# Reading an antibody interface on a Prochlorococcus cupin

The target is a cupin domain-containing protein from Prochlorococcus: MQSTKQWDGNFLPHYPTSNAEITVLRITIPAGVNLPLHTHPVISAGVILQGTLQLTLQDGTTRLFNQGAALIETVNTVHTGKSLGPKDTVVLVFCAGSKHLPTTVQVKTQAL

The starting binder is an antibody Fv: VH: QITLKESGPTLVKPTQTLTLTCTVSGFSLTLYAVHWIRQPPGKALEWLGVIMMLDKKKYNAAFMSRLTITKDNSKNQVVLTMNNMDPVDTATYYCARSSIPSMAFDYWGQGTLVTVSS VL: DIQMTQSPSSLSASVGDRVTITCKASQDVYILLAWYQQKPGKAPKLLIYDSTKLETGVPDRFSGSGYGTDFTFTISSLQPEDIATYFCQQMHEFPTTFGQGTKLEIK

Co-folded model of the target and the binder:
């Protein structure tokens, strides 16, 4: 896969120009689990090693990624994911960020 | 306490426009989607459409030409407008909520029976 | 649109019986299936979502299983208050669609 666009169709931001930090993650999402709403302040790309991942934007836009699929994550856009089973979803993720930025920021979904 | 309640006319003449209001309490329309679903007497539920927390709408293609869903977040109201009513549109109309990423309807209004006849 | 077909359309069973209802989707819906109970004159009540997960406050005698196109709903020991119509819903794509229902009666 080669693209200038995130899975939601929007263009990637610029690469970081200083304090570069690469993070590589192997994430296991148990079958049926919903991830909390979150954003990524860094550019990341991943490959589904096992299972099926459903990603959903706050506006309801949804994409499915089966085993072997590659994806480019959204940057600074609120979204969530669901592991659709029957196997756990395993994702290998490469993040191209900066030393002082987290790879994931959770977003609170309830205001009372 | 989370509640949804449908209100509007219970009798509509053929060709008239139906307007139903869903009033919600105990949750914010900026955080949950609200759907309209109907059930003709003795028949399966039919999903009509949804208005989502960021105002994106989806309509069932079977009703798309005569269906409008709007909301007012400050009034906690979601409004269904359905033009050109016909006797086959006689049904109980429900509003129900869902959350991202689910389309499971965890809370429903009580429903309102709308009869379309001369 | 994804069609949902339930079997059987009606069922009569005794208190204490194990009851099984099936739902078949015309296309793969993965685990994205819900089950509802509807009593006469009432709104549907969500029992199970994502094929197997019990909604809060639902008794554990209710269960669901399946993925893909074939799904099963089970009541392990039927109670008198379980008289209702039960139906499935696919949650995979718009328009979300429902099974025609299974009417459950006590002998």
């Amino acid at each position: 896969m080669q693209s200038t666009k995130q899975w939601d169709g929007n263009f990637l931001p610029h690469y970081p120009t200083s304090n570069a930090e690469i993070t590589v993650l192997r994430i296991t999402i148990p079958a049926g689990v919903n991830l909390p709403l979150h954003t990524h302040p860094v550019i990341s790309a991943g490959v589904i090693l096992q299972g099926t991942l459903q990603l959903t934007l706050q506006d309801g836009t949804t994409r499915l990624f089966n085993q072997g699929a590659a994806l480019i994550e959204t940057v600074n856009t609120v979204h969530t994911g669901k592991s659709l089973g029957p196997k756990d979803t395993v994702v290998l993720v490469f993040c191209a960020g900066s030393k002082h930025l987290p790879t994931t920021v959770q977003v609170k979904t309830q205001a009372l | 306490q989370i509640t949804l309640k449908e209100s509007g006319p219970t009798l509509v003449k053929p060709t008239q426009t139906l307007t139903l209001t869903c009033t919600v309490s105990g949750f914010s329309l900026t955080l949950y989607a609200v759907h309209w679903i109907r059930q003709p007497p003795g028949k399966a539920l039919e999903w009509l459409g949804v208005i989502m927390m960021l105002d994106k709408k989806k309509y069932n293609a079977a009703f798309m030409s005569r269906l409008t869903i709007t909301k007012d977040n400050s009034k906690n109201q979601v409004v269904l407008t359905m033009n050109n009513m016909d006797p086959v549109d006689t049904a109980t109309y429900y509003c129900a909520r869902s959350s991202i990423p689910s389309m499971a309807f965890d809370y429903w209004g009580q429903g309102t029976l709308v009869t379309v006849s001369s | 649109d994804i069609q949902m077909t339930q079997s059987p359309s009606s069922l009569s069973a005794s208190v204490g019986d194990r009851v099984t209802i099936t739902c078949k989707a015309s296309q793969d819906v993965y685990i994205l299936l819900a089950w509802y109970q509807q009593k006469p004159g009432k709104a549907p009540k969500l029992l199970i979502y994502d094929s197997t997960k019990l909604e809060t406050g639902v008794p554990d005698r209710f269960s669901g299983s399946g993925y893909g196109t074939d799904f099963t709903f089970t009541i392990s020991s039927l109670q008198p208050e379980d008289i209702a119509t039960y139906f499935c819903q696919q949650m995979h794509e718009f328009p979300t669609t429902f099974g025609q229902g299974t009417k459950l009666e006590i002998k």

H: and L: mark heavy- and light-chain residues, and target residues have no prefix. Numbering is sequential along each chain.

The site spans strands and loops. The heavy chain meets the stretch from Thr56 to Thr61, along with Asn34, Thr80, Lys82 and Gln110. The light chain covers Gly32, Thr52, Leu64, Lys82, Leu84 and Pro86.

Every binding verdict here comes from assessing a predicted structure, so structures and outcomes are both computed, not measured. Each mutant is built on and compared with the baseline, the best design so far.

## H:methionine 52 to phenylalanine

What does an aromatic ring do in CDR-H2?

Prediction: The mutant outperforms in silico and becomes the baseline. Both side chains rest on Asp59 and Gly60, but a rigid, flat ring may better cover the backbone that glycine leaves exposed.

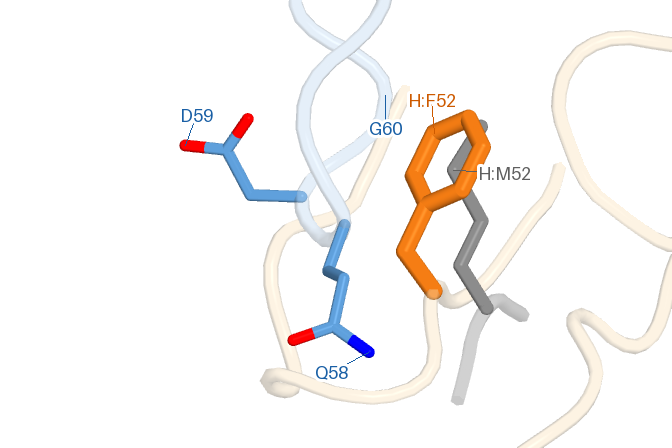
H:methionine 52 (gray) to phenylalanine (orange), with target residues Gln58, Asp59 and Gly60 in blue. Dashes in these pictures mark polar contacts in a single prediction; some don't hold up in repeat predictions, and the text doesn't count them.

## H:alanine 33 to histidine, L:serine 51 to alanine

Can positions without steady target contacts matter?

Prediction: The pair is predicted to bind better, and both swaps are kept. H:His33 grazes Gln58, while L:Ala51 still has no steady partner. These contacts hardly explain the gain, and neither swap can be credited alone.

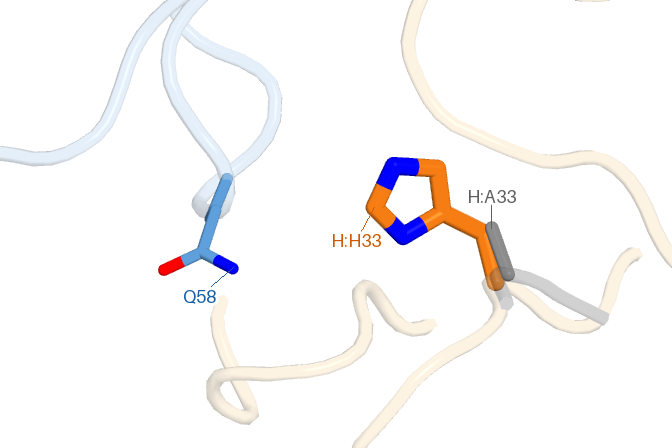
H:alanine 33 to histidine, beside Gln58.

## H:phenylalanine 52 to asparagine, L:aspartate 50 to glutamate

How does a small amide fare alongside a longer acid?

Prediction: The mutant underperforms badly in silico, and cannot be placed reliably on the target. The swaps remove the ring over Gly60 and lengthen the acid that forms a salt bridge with Lys82. Either could be responsible.

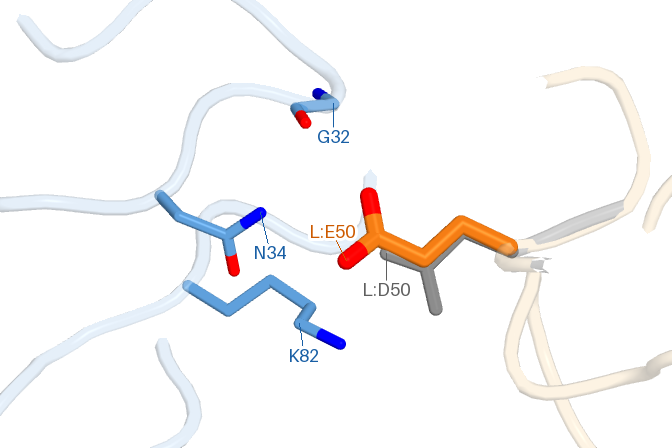
L:aspartate 50 to glutamate, overlaid on the baseline pose near Gly32, Asn34 and Lys82.

## L:tyrosine 30 to serine

What if CDR-L1 keeps a hydroxyl without the ring?

Prediction: The predicted effect is strongly negative. L:Tyr30 spans Thr52, Leu64 and Leu84, whereas serine reaches only Leu84. Its new hydrogen bond to that residue's backbone apparently cannot repay the lost packing.

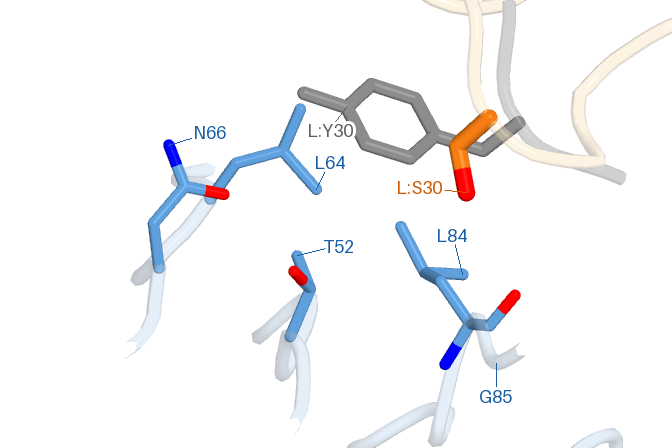
L:tyrosine 30 to serine, with Thr52, Leu64 and Leu84.

## H:proline 101 to serine, L:aspartate 50 to serine

Would serine suit both positions?

Prediction: Modelled binding is far worse, with no dependable pose. In the baseline, H:Pro101 lies against Asn34 and Thr80 while L:Asp50 pairs with Lys82. A looser loop, a missing charge or both could underlie the drop.

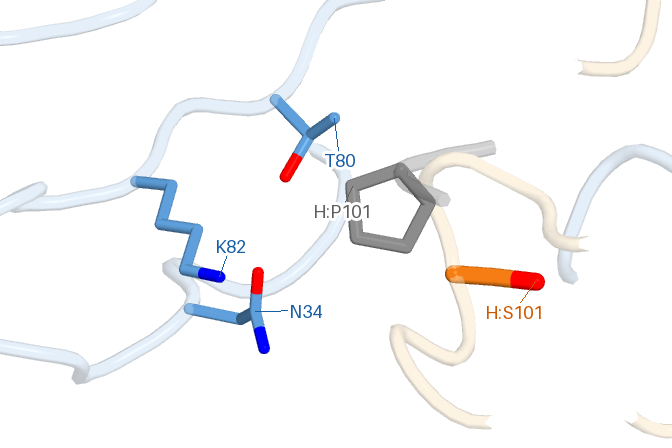
H:proline 101 to serine, near Asn34, Thr80 and Lys82.

## H:methionine 53 to tryptophan, L:aspartate 50 to glycine

What happens when one side chain grows and another disappears?

Prediction: This mutant falls far behind in silico, and its placement is uncertain. Tryptophan might crowd Gln58, which H:Met53 contacts, while glycine offers Lys82 no charge. The effects cannot be separated.

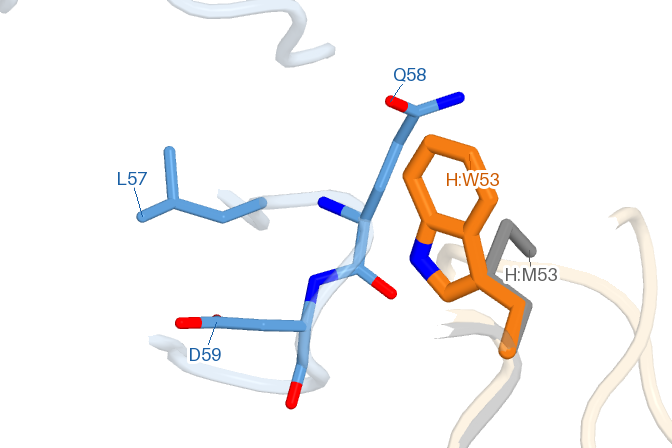
H:methionine 53 to tryptophan, superimposed on the baseline pose by Leu57, Gln58 and Asp59.

## H:phenylalanine 52 to threonine, H:isoleucine 100 to valine

How do smaller, branched side chains compare?

Prediction: They are predicted to bind worse. H:Thr52 keeps Asp59 but loses Gly60. H:Val100 holds Leu37 and Gln58 but gives up Thr56, Leu57 and Thr80. Thinner packing seems to outweigh a salt bridge gained between H:Lys56 and Asp59.

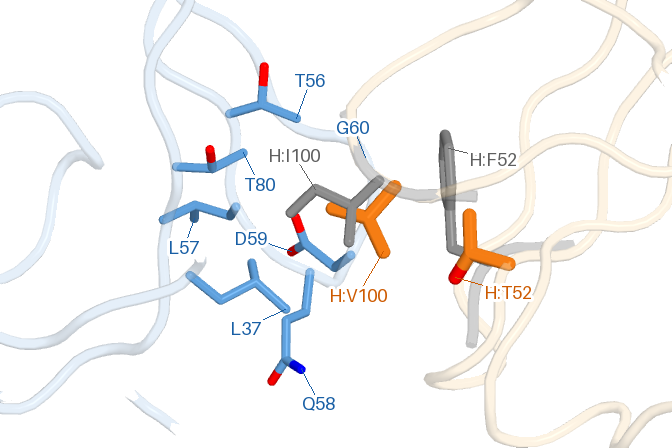
H:isoleucine 100 to valine and H:phenylalanine 52 to threonine, with Leu37, Thr56 through Gly60, and Thr80.

## H:lysine 56 to arginine, L:aspartate 50 to tyrosine

What about a different base, with a ring replacing the acid?

Prediction: The computed effect is sharply negative, and no trustworthy pose emerges. H:Lys56 ordinarily touches Asp59 and hydrogen-bonds to Thr61. Arginine preserves its charge, so suspicion leans toward the bulky, neutral tyrosine facing Lys82, though neither swap is isolated.

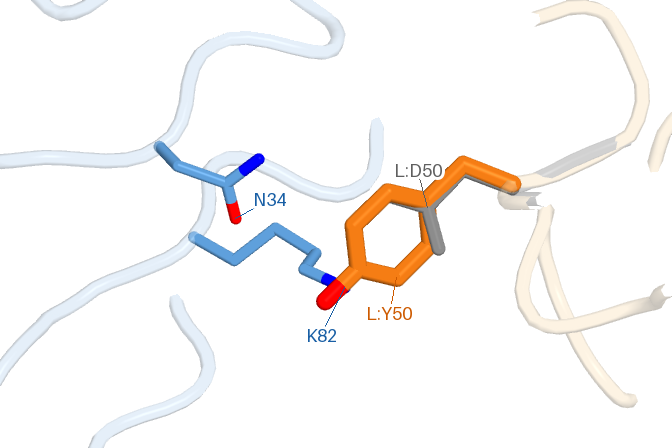
L:aspartate 50 to tyrosine, placed on the baseline pose beside Asn34 and Lys82.

## H:phenylalanine 52 to histidine

Does the kind of ring matter?

Prediction: Histidine underperforms by a wide margin in silico. It retains Asp59 and Gly60 and adds a hydrogen bond to the Asp59 backbone, while H:Lys56 gains a salt bridge to Asp59. However, H:Ile100 loses Leu37. Burying a polar ring may cost more than the new bonds return.

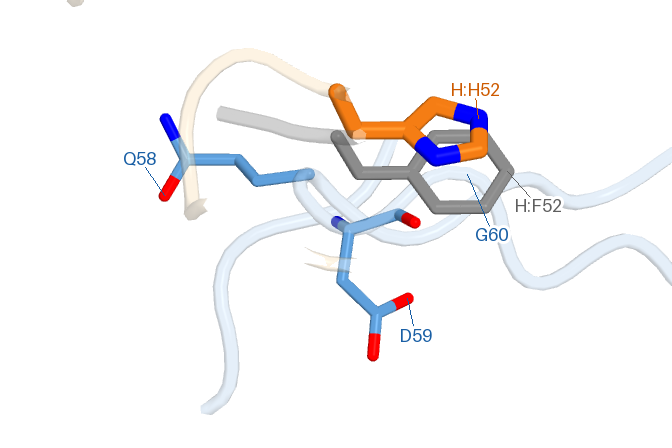
H:phenylalanine 52 to histidine, with Gln58, Asp59 and Gly60.

## H:serine 99 to aspartate

What does a negative charge do in CDR-H3?

Prediction: Computed binding is about the same, so the baseline stands. Serine only brushes Gln110, and aspartate has no lasting contact, suggesting a peripheral position.

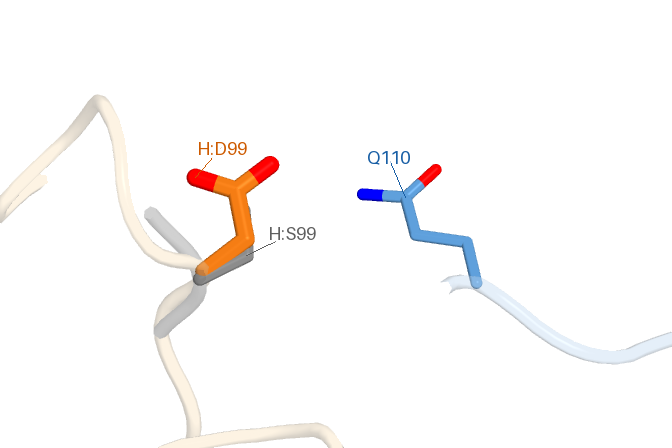
H:serine 99 to aspartate, near Gln110.

## H:leucine 31 to glycine

How much does this CDR-H1 side chain contribute?

Prediction: Its removal is roughly neutral in silico, and leucine stays. Glycine gives up the packing against Gln110, which therefore appears to contribute little.

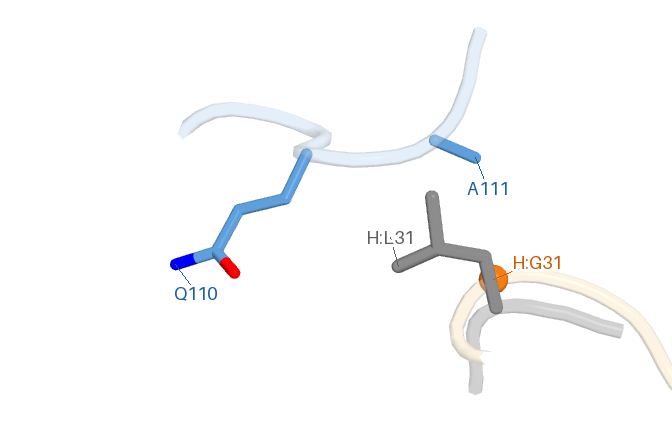
H:leucine 31 to glycine, beside Gln110 and Ala111.

## H:isoleucine 100 to leucine

What follows from moving a methyl branch?

Prediction: The mutant about matches the baseline in silico and is not adopted. Leucine keeps Leu37, Thr56, Gln58 and Thr80 but loses Leu57, while H:Tyr32 gains a hydrogen bond to Gln110. Similar hydrophobic bulk seems sufficient.

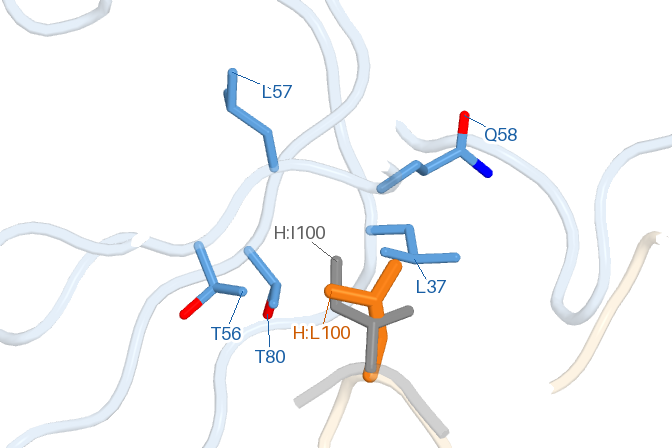
H:isoleucine 100 to leucine, among Leu37, Thr56, Leu57, Gln58 and Thr80.

## H:leucine 31 to threonine, L:isoleucine 31 to tryptophan

What if position 31 shrinks in one chain and grows in the other?

Prediction: Expected binding is much worse, with the pose unresolved. Since the H:Leu31 contact with Gln110 looks dispensable, tryptophan is the likelier cause. It may not fit where L:Ile31 meets Leu84.

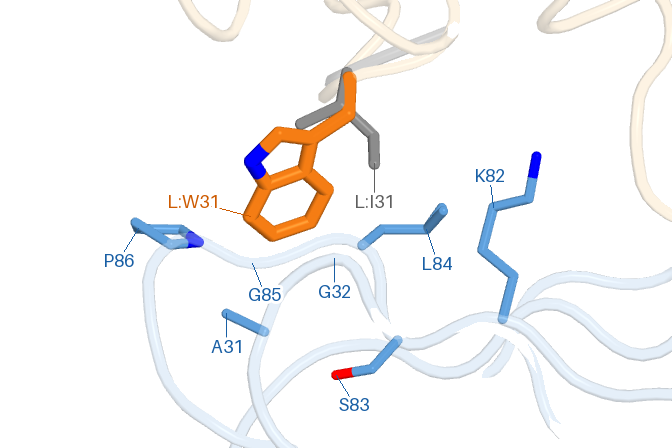
L:isoleucine 31 to tryptophan, overlaid on the baseline pose near Gly32 and Lys82 through Pro86.

## H:serine 102 to tyrosine

How does added bulk near Lys82 play out?

Prediction: The predicted effect is negligible, and serine is retained. Both residues merely skim Lys82, so the ring apparently finds no useful surface.

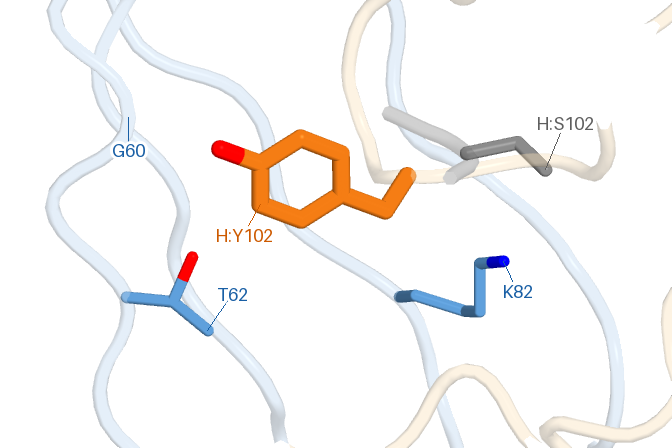
H:serine 102 to tyrosine, with Gly60, Thr62 and Lys82.

## L:lysine 53 to glutamate

What does reversing a CDR-L2 charge do?

Prediction: The mutant underperforms in silico. Lysine donates a hydrogen bond to the Gly32 backbone, which glutamate cannot replace. L:Asp50 also loses its packing against Lys82, so the disturbance may spread.

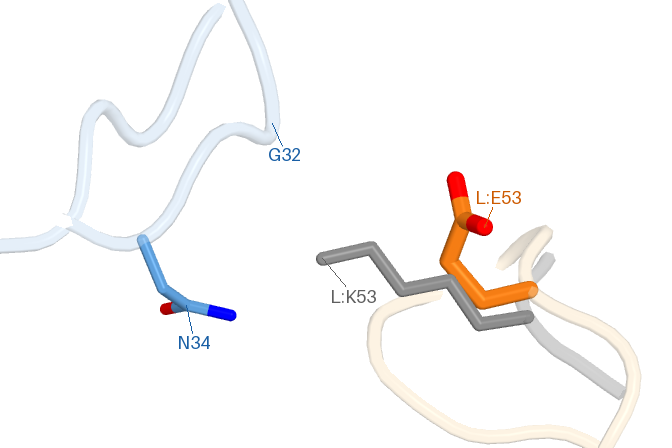
L:lysine 53 to glutamate, beside Gly32 and Asn34.

## H:phenylalanine 52 to valine, L:tyrosine 30 to phenylalanine

How do two smaller, nonpolar replacements fare?

Prediction: Together they are predicted to bind far worse. H:Val52 loses Gly60, and L:Phe30 loses Thr52. Elsewhere, H:Leu54 leaves Asp59, H:Lys56 drops its Thr61 hydrogen bond, and L:Asp50 packs against Lys82 no longer. New polar links to Gln58 and Asp59 apparently fail to compensate, and the blame cannot be divided.

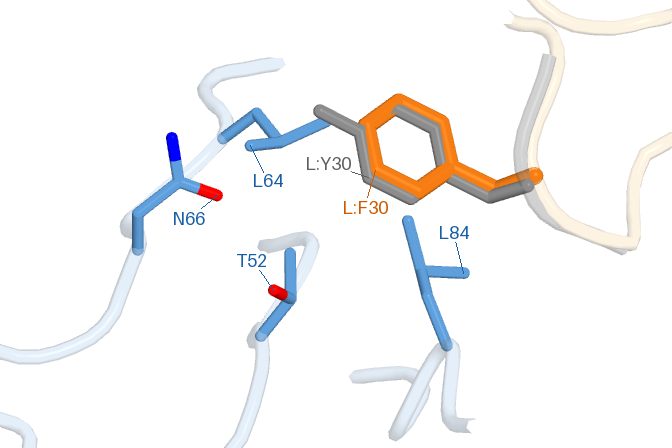
L:tyrosine 30 to phenylalanine, with Thr52, Leu64 and Leu84.

## H:proline 101 to phenylalanine

What comes of trading proline's rigidity for an aromatic side chain?

Prediction: The predicted effect is positive, making this the new baseline. H:Phe101 keeps Asn34 and Thr80, reaches Leu37, and hydrogen-bonds to Lys82 through its own backbone. L:Lys53 also settles against Gly32. Extra nonpolar contact and a freer backbone plausibly both help.

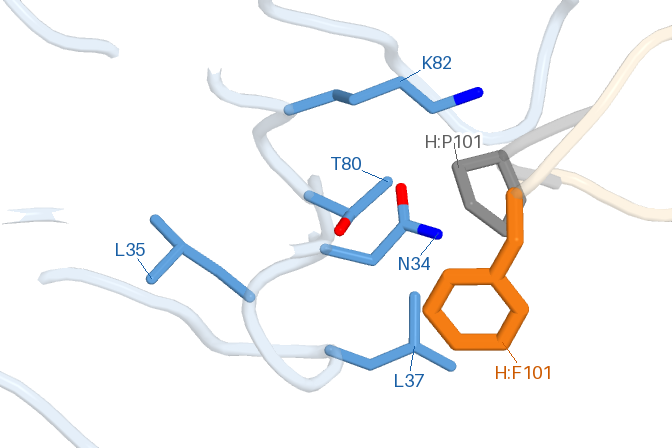
H:proline 101 to phenylalanine, among Asn34, Leu37, Thr80 and Lys82.

## H:phenylalanine 101 to glutamate, L:aspartate 50 to asparagine

Can the negative charge near Lys82 move between chains?

Prediction: The mutant underperforms heavily in silico. H:Glu101 retains the backbone hydrogen bond but loses Asn34, Leu37 and Thr80. L:Asn50 replaces the Lys82 salt bridge with a hydrogen bond. L:Leu32 gains packing against Lys82 as L:Lys53 loses it against Gly32. Both swaps may contribute.

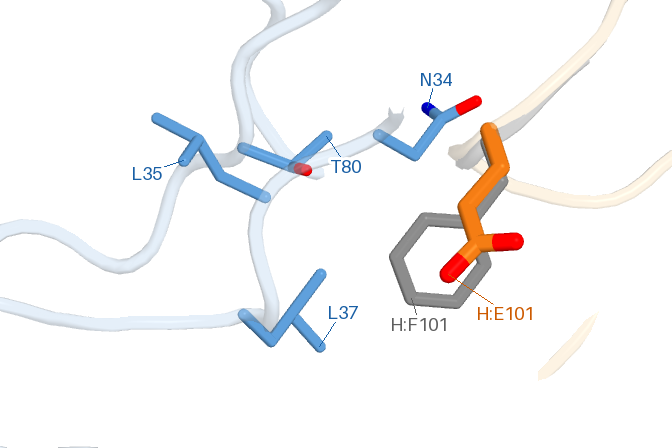
H:phenylalanine 101 to glutamate, near Asn34, Leu35, Leu37 and Thr80.

## What does this target want?

The best design combines H:His33, H:Phe52, H:Phe101 and L:Ala51. It is predicted to bind far better than the start, with a confidently modelled interface.

Its sequence is: VH: QITLKESGPTLVKPTQTLTLTCTVSGFSLTLYHVHWIRQPPGKALEWLGVIFMLDKKKYNAAFMSRLTITKDNSKNQVVLTMNNMDPVDTATYYCARSSIFSMAFDYWGQGTLVTVSS VL: DIQMTQSPSSLSASVGDRVTITCKASQDVYILLAWYQQKPGKAPKLLIYDATKLETGVPDRFSGSGYGTDFTFTISSLQPEDIATYFCQQMHEFPTTFGQGTKLEIK

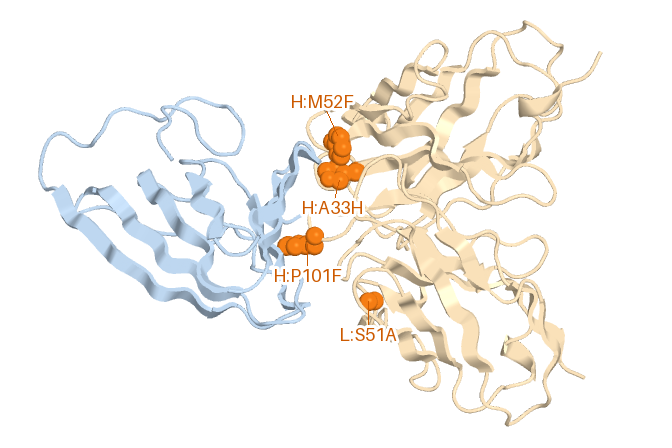
The final complex, with the target pale blue, the binder pale orange and side chains that differ from the start as orange spheres.

The predictions favor large nonpolar side chains on the heavy chain: H:Phe52 over Asp59 and Gly60, H:Phe101 against Asn34, Leu37 and Thr80, and isoleucine or leucine at H:100. On the light chain, they favor L:Tyr30 across Thr52, Leu64 and Leu84, and a donor, L:Lys53, for the Gly32 backbone. L:Asp50 opposite Lys82 also looks worth keeping, since every mutant replacing it fares far worse in silico, although each carries a second swap.

H:31, H:99 and H:102 tolerate the single swaps tried. The predictions discourage small or polar residues at H:52, an acid at L:53 and, less certainly, great bulk at L:31. Above all, they disfavor giving up broad packing in exchange for an extra hydrogen bond or salt bridge.